A binder for this site on the DUF6011 domain-containing protein from Frankia sp. Cj3 faces a problem of mixed chemistry. The surface is a long helix and its neighboring loops, where hydrophobic side chains, which favor burial, lie among charged and polar groups, which need partners once water is pushed aside. The structures and outcomes described here all come from computation and have not been checked by experiment.

The target sequence is: MTESRYFAVPDLLDPAQMSYWYRPTSGRNAGQLAPWPPRRSRWGQLLTKDIPFDPVLDPKRYRHFVCGQVAAINIAKGQVDVIVGRDPDTAAARFAALTIRCCRCGKQLSDARSKIHGVGPECRSGMSADLLGLLADAVRAAHGEYARTQEGHHA

The starting binder, a minibinder of 73 residues, is: MEEKLEELDRFFEKVKKIFEKLFKRQFELLKEYGKDENDRELLKKHMRDAKEGYRFFLEGERDYRRERRRFRR

The predicted pose of the binder on its target:
Amino acid sequence: MTESRYFAVPDLLDPAQMSYWYRPTSGRNAGQLAPWPPRRSRWGQLLTKDIPFDPVLDPKRYRHFVCGQVAAINIAKGQVDVIVGRDPDTAAARFAALTIRCCRCGKQLSDARSKIHGVGPECRSGMSADLLGLLADAVRAAHGEYARTQEGHHA
Amino acid sequence: MEEKLEELDRFFEKVKKIFEKLFKRQFELLKEYGKDENDRELLKKHMRDAKEGYRFFLEGERDYRRERRRFRR
């Protein structure tokens, strides 16, 4: 029942910013925490975007430094896993509040009830009223925190 | 040539700073969450992995710089 799969936590490199993470439901890495969005997020792009070795002309060095950066992101995944594991409902509610997406499936939220709970109508049908109430409280709290965080972004 | 060397230096320093920040963050998490035995063991594993990854990265930088010096002859 606590199967939120999308989370927001303060970024490990710059805590004034948010980073987003999710657990895929399929594939080889199903259930493992991964950066969200997978290829466009700052952590998702860290792996290969700025590697200054050509993968065709210098494949050995390219692979070496790709592996070095993969090591860094795997450490970050582990740290985020600990942070999320201590309060997954708060991290999930923060995701929903900041992205306006369902914290269980990642789909965009369009109606007021879904935005209040941070969970879309299909995902809500499997959830208890108590859990939905807790999520609504956490989403409301996250909106307050988000407003404070955004004040730093205007500079 | 100078522009490429500056790009390489920025890359090496960027990744080293990421590892250094992750090390600092690791110690902070151990202080905050280390009372729980499972969290502590997971965080200790991550520290070992971090040290191995950093060593691997530094070896690559050292090897590159050594080879670059040889080919300048």
């Amino acid at each position: 029942m606590t199967e939120s799969r999308y989370f927001a936590v303060p970024d490990l490199l710059d805590p004034a910013q948010m980073s987003y993470w999710y657990r895929p439901t399929s594939g080889r890495n199903a259930g493992q925490l991964a950066p969200w969005p997978p290829r466009r997020s700052r952590w998702g792009q860290l792996l290969t975007k700025d590697i200054p070795f050509d993968p065709v002309l210098d494949p050995k060095r390219y692979r070496h430094f790709v592996c070095g950066q993969v090591a860094a992101i795997n450490i970050a995944k582990g740290q985020v896993d600990v942070i999320v594991g201590r309060d997954p409902d708060t991290a999930a509610a923060r995701f929903a509040a900041l992205t306006i997406r369902c914290c269980r499936c990642g789909k965009q939220l369009s109606d007021a009830r879904s935005k209040i709970h941070g969970v879309g109508p299909e995902c809500r049908s499997g959830m208890s009223a108590d859990l939905l109430g807790l999520l609504a409280d956490a989403v409301r709290a996250a909106h307050g925190e988000y407003a404070r965080t955004q004040e730093g972004h205007h500079a | 040539m100078e522009e490429k060397l500056e790009e390489l230096d920025r890359f090496f320093e960027k990744v080293k700073k990421i590892f250094e920040k992750l090390f600092k963050r690791q110690f902070e998490l151990l202080k905050e969450y280390g009372k729980d035995e499972n969290d502590r063991e997971l965080l200790k594993k991550h520290m070992r992995d971090a040290k191995e990854g950093y060593r691997f990265f530094l070896e690559g930088e050292r090897d590159y710089r050594r080879e670059r010096r040889r080919f300048r002859r």

Two binder helices lie along the site. The first runs from the target's P52 and F53 to its R86, and the second returns toward its R61. Every substitution is in the binder, and each variant is compared with the parent, meaning the best design so far.

We begin with L22Y. This first-helix leucine sits among the target's L12, W43, A72, I75 and A76, with a backbone hydrogen bond to its Q79. L22Y is expected to lower affinity for the target sharply. No reliable bound arrangement emerges, so there are no new contacts to read. A larger, more polar ring may be hard to accommodate in this parent.

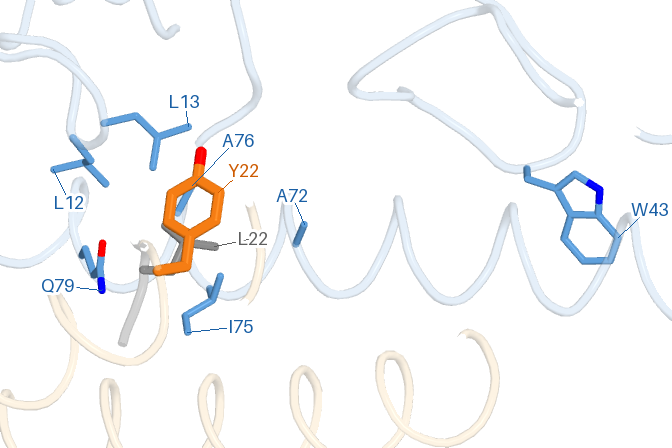
L22Y beside target L12, W43, A72, I75 and Q79, with the old side chain gray, the new one orange and target residues blue. Here and below, any dashes link polar atoms that lie close in one sampled model; a bond that most other predictions lack is treated as absent in the text.

The next variant combines V15I, D36T, H46F and G53R. On the target, the valine touches Q69, the aspartate in the connecting loop pairs with R86, the histidine rests on G78 and the glycine grazes A71. If these substitutions are introduced, binding is predicted to weaken. The phenylalanine reaches target I75 and the arginine target A71, but the isoleucine makes little contact, the salt bridge disappears, and binder L42 and L43 leave target V82. Loosening at that end may outweigh the gains.

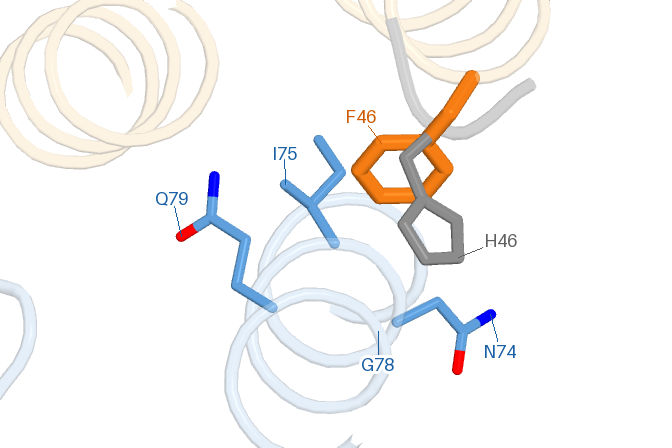
H46F with target N74, I75, G78 and Q79.

L43Y replaces a second-helix leucine that lies against target V82. The predicted outcome for engagement of the target is a large loss. The complex cannot be placed with confidence, so the cause is uncertain, though the ring may crowd a space suited to leucine.

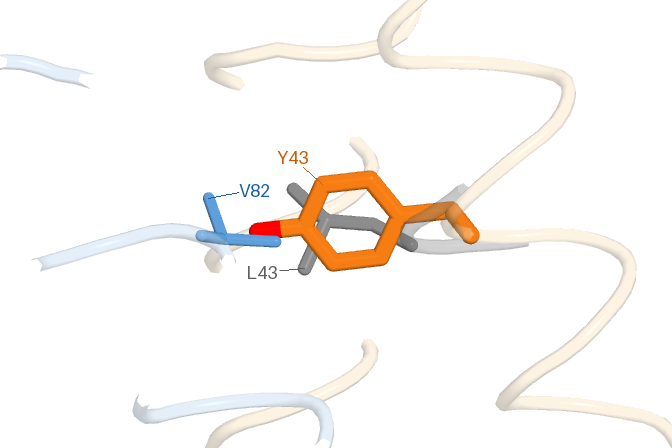
L43Y with target V82.

L8Q changes a first-helix leucine that covers target P52 and F53. The computed verdict is improved binding. Glutamine keeps both contacts and adds a hydrogen bond to the P52 backbone, while binder K4 gives up its own. Binder F12 also reaches target F53. Glutamine probably suits this spot because its methylenes can pack while its amide satisfies a backbone group. This variant becomes the parent.

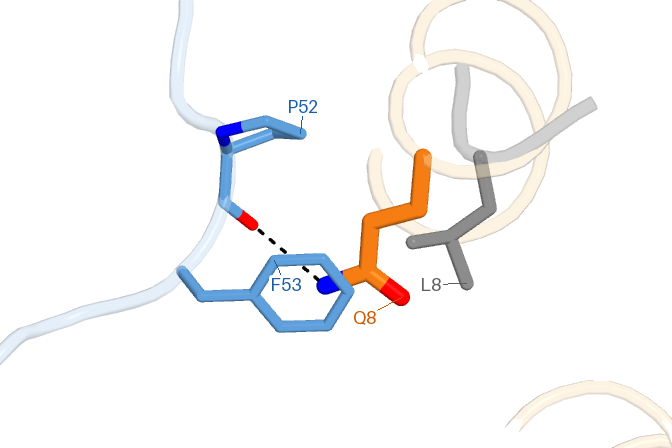
L8Q with target P52 and F53.

Now take I18V, L42R and H46L together. The isoleucine touches target L13, the leucine touches target D81 and V82, and the histidine lies on target G78 while hydrogen bonding to the N74 backbone. This variant is predicted to bind more strongly. The valine contacts target L13, W43 and L46, the arginine forms a salt bridge with target D81, and the new leucine spreads over target I75, G78 and Q79. A positive charge beside an acid and a hydrocarbon on a largely nonpolar patch both make sense, but their shares cannot be separated. All three are carried forward.

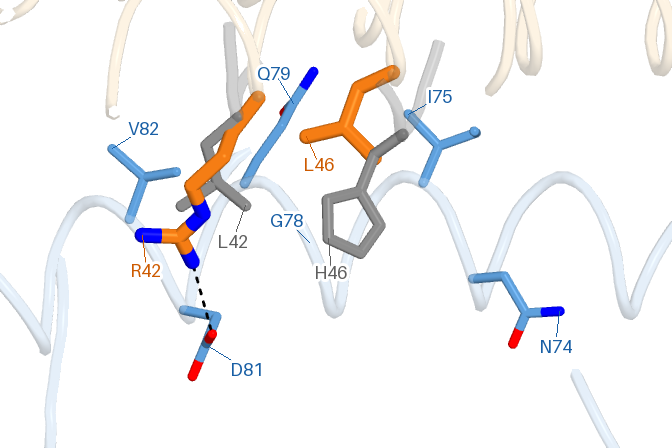
H46L and L42R with target N74, I75, G78, Q79, D81 and V82, the old binder overlaid on the new pose.

V15M, V18I and R25V all fall on the first helix. The first valine skims target Q69, the second meets target L13, W43 and L46, and the arginine lies along target L12 and Q79. The combination is likely a wash in the model. Methionine packs against target L46 and Q69, isoleucine loses target L46, and the new valine keeps the arginine's partners. Small gains and losses may cancel, and the parent stays.

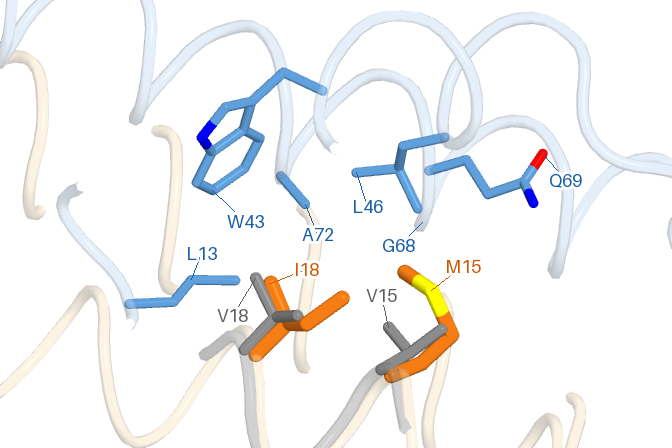
V18I and V15M with target L13, W43, L46 and Q69.

Consider K14E, F56H and D63Y. The lysine is only loosely near target L46, K49 and D50, and the aspartate near target R61, while the phenylalanine covers target H64, C67 and G68. These substitutions are expected to lower affinity. Glutamate gains a salt bridge to target K49 and tyrosine meets target K60 and R61. However, histidine retains only a backbone hydrogen bond to target H64, and binder E67 loses its pairing with target R61. The new contacts apparently do not repay these losses.

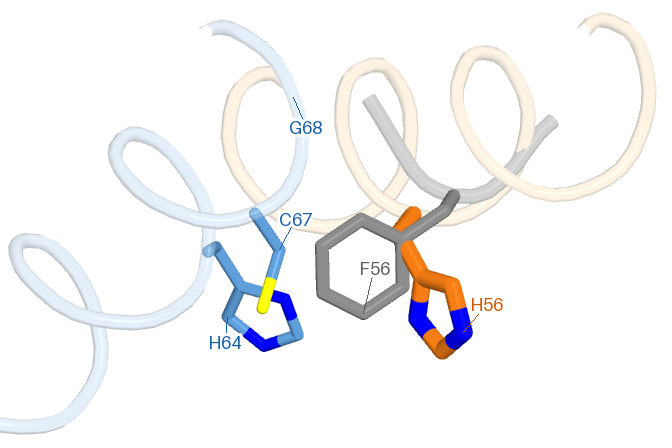
F56H with target H64, C67 and G68.

Another variant carries F19W, L22Q, D49L and Y64W. On the target, the phenylalanine touches A72, the leucine nestles among L12, A72, I75 and A76, the aspartate brushes I75, and the tyrosine contacts F53 and R61. If all four are introduced, the model predicts that binding will weaken. Binder W19 and L49 pack on target I75, and binder W64 keeps the tyrosine's partners. Glutamine hydrogen bonds to target Q79 but abandons the leucine's hydrophobic contacts, a plausible source of the decline.

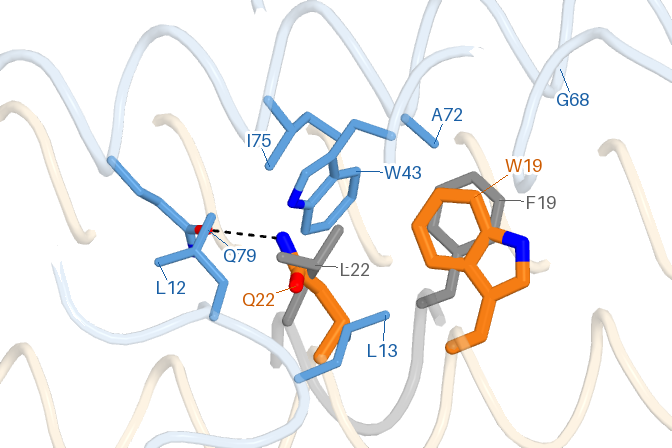
L22Q and F19W with target L12, A72, I75 and Q79.

E7Q, F12D and E61R replace a glutamate on target P52, a phenylalanine on target F53 and F65, and a glutamate just within reach of target F65. The modelled outcome is a large loss. Neither the glutamine nor the arginine holds a steady contact, and the aspartate hardly reaches F65. Exchanging an aromatic ring for a short acid beside two target rings is the likeliest cause, although it is not tested alone.

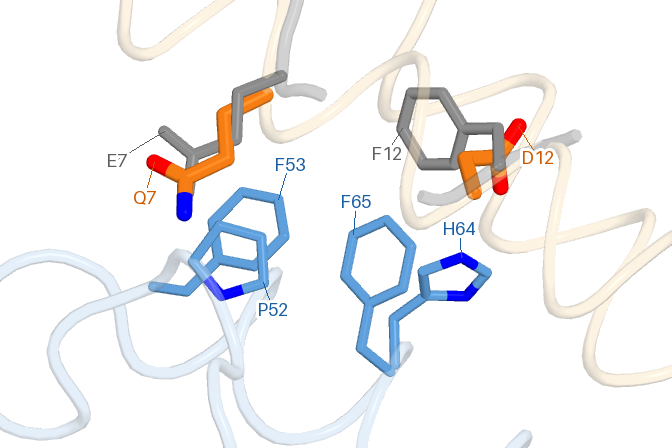
F12D and E7Q with target P52, F53 and F65.

F11E alters a first-helix ring that contacts target I51, P52, F65 and Q69. The predicted verdict is essentially unchanged binding, and the parent is kept. Glutamate still lies against P52 and F65, despite approaching the like charge of target D50. Binder V15 gains contact with target F65, and binder F19 and F57 with target G68, which may compensate. A ring with many contacts is not necessarily indispensable.

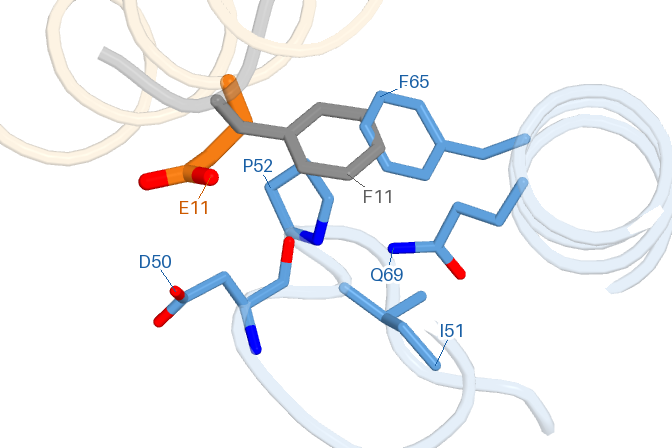
F11E with target D50, I51, P52, F65 and Q69.

Next come L22Q, R25V, R42V and E61W. The leucine occupies the patch around target A72 and I75, binder R25 touches target L12 and Q79, binder R42 pairs with target D81, and the glutamate grazes target F65. This variant is expected to bind far less strongly. Glutamine hydrogen bonds to the backbone of target A72 but loses target L12 and A76, and the D81 salt bridge is gone. Binder V25 keeps its neighbors, and tryptophan adds little. Since R25V appeared earlier in a neutral variant, suspicion falls mainly on positions 22 and 42.

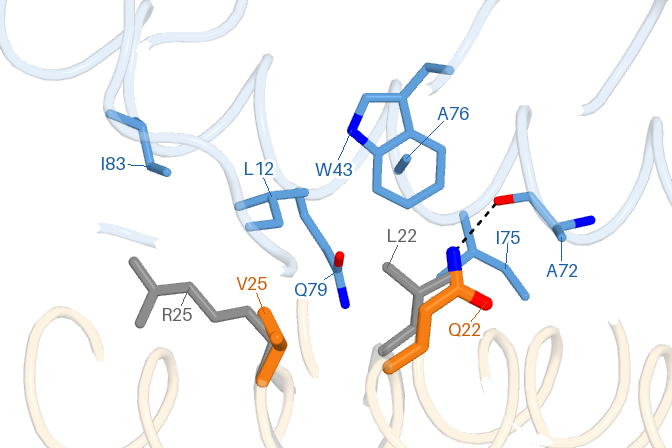
L22Q and R25V with target L12, A72, I75, A76 and Q79.

E67D shortens the second-helix acid that pairs with target R61. It is likely a wash for predicted binding. Aspartate preserves the salt bridge and packs against the arginine, whose flexibility presumably accommodates either length. The parent retains glutamate.

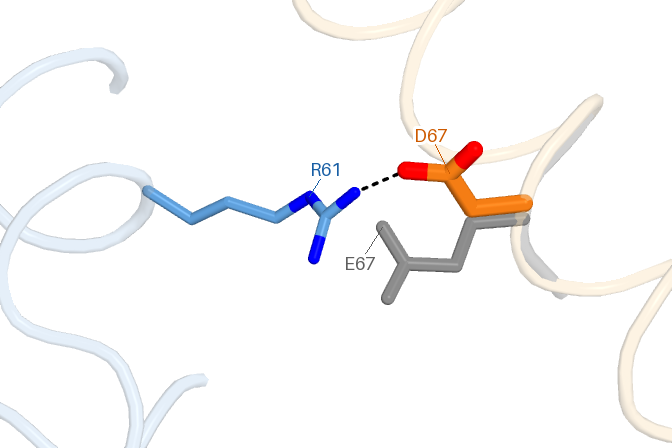
E67D with target R61.

Q8N, Y33R and L46Y replace the glutamine bonded to the backbone of target P52, a tyrosine on target V82, I83 and R86, and the leucine on target I75, G78 and Q79. Together they are expected to lower affinity. Asparagine touches only target F53, arginine brings a positive charge close to target R86, and the new tyrosine sits on target N74 and G78, away from I75. Shorter reach, repulsion and displaced packing could each contribute.

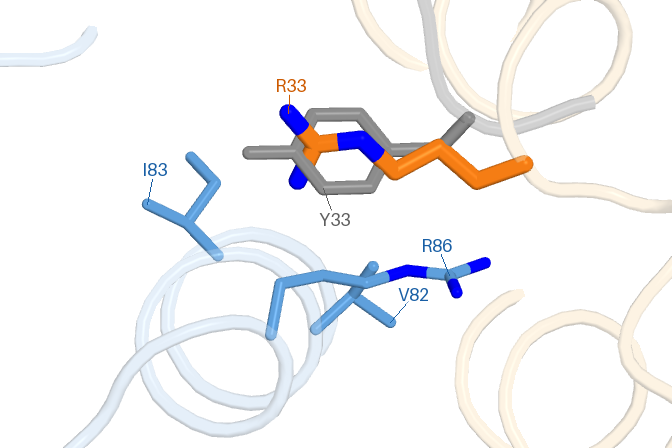
Y33R with target V82, I83 and R86.

Now consider Q8L, V18I, R42I and Y64H. On the target, the glutamine bonds to P52, the valine meets L13, W43 and L46, the arginine pairs with D81, and the tyrosine touches F53 and R61. If these are introduced, binding is predicted to weaken greatly. The P52 hydrogen bond and D81 salt bridge both vanish, binder I18 misses target W43, and histidine hydrogen bonds to target R61 but leaves F53. Undoing the isolated gain from L8Q probably explains part of the drop.

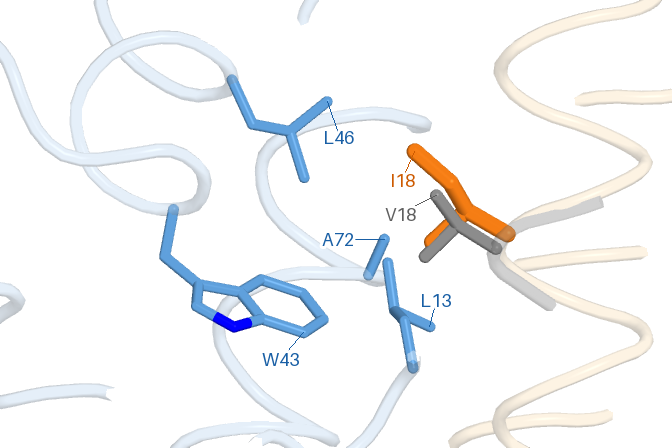
V18I with target L13, W43 and L46.

F11M, L22Y, D36E and D39Y change the ring near target P52 and F65, the leucine near target A72 and I75, an aspartate that skims target R86, and another that forms a salt bridge with it. The computed outcome is a loss. Methionine keeps target P52 and F65 but loses I51 and Q69. Glutamate takes over the salt bridge, and binder Y39 hydrogen bonds to the backbone of target G85 and R86. Binder Y22 keeps the leucine's contacts and adds target L13, so tyrosine can fit here. Binder E7, K21 and F56 each lose an interaction, but the contacts do not clearly explain the result.

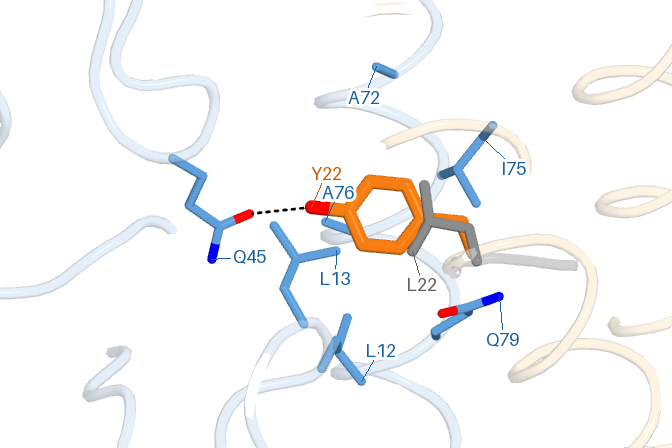
L22Y with target L12, L13, A72, I75, A76 and Q79.

V15M, Q26N, D39T and Y64L replace the valine skimming target Q69, a glutamine hydrogen bonded to target Q79, the aspartate paired with target R86, and the tyrosine on target F53 and R61. The predicted verdict is improved binding. Methionine packs on Q69, asparagine preserves the Q79 bond, threonine rests on target V82, and leucine keeps F53. Binder L22 also gains target L13 and W43. Better seating of the helices may offset the lost salt bridge, though no single substitution can be credited. All four are kept.

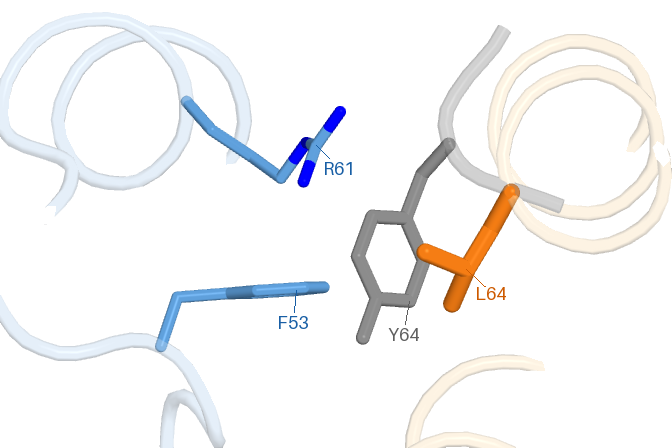
Y64L with target F53 and R61.

This variant is the best overall, with a confidently modelled interface and predicted binding far better than the start. It carries L8Q, V15M, I18V, Q26N, D39T, L42R, H46L and Y64L.

Its sequence is: MEEKLEEQDRFFEKMKKVFEKLFKRNFELLKEYGKDENTRERLKKLMRDAKEGYRFFLEGERDLRRERRRFRR

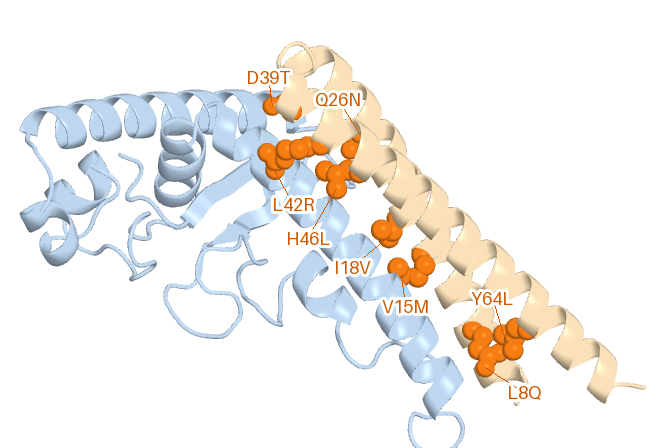
The final complex, with the target pale blue, the binder pale orange and side chains that differ from the start shown as orange spheres.

The predictions favor a binder with a hydrophobic center and well-placed polar groups toward its ends. The clearest evidence, from single substitutions, supports glutamine at binder position 8 for the backbone of target P52, leucine at 22 for the patch around target A72 and I75, and leucine at 43 against target V82. Grouped substitutions suggest keeping phenylalanine at binder 12 and 56 near target F65 and G68, valine at 18 beside target L13, leucine at 46 over target I75 and G78, and arginine at 42 opposite target D81. The best design also has an amide at binder 26 for target Q79 and an acid at 67 for target R61, where either length serves. Binder position 11 is tolerant enough to accept glutamate.

The predictions argue against tyrosine at binder 22 or 43. More tentatively, they disfavor aromatic rings at binder 46, polar replacements at 12, 22 or 56, and a positive charge facing target R86.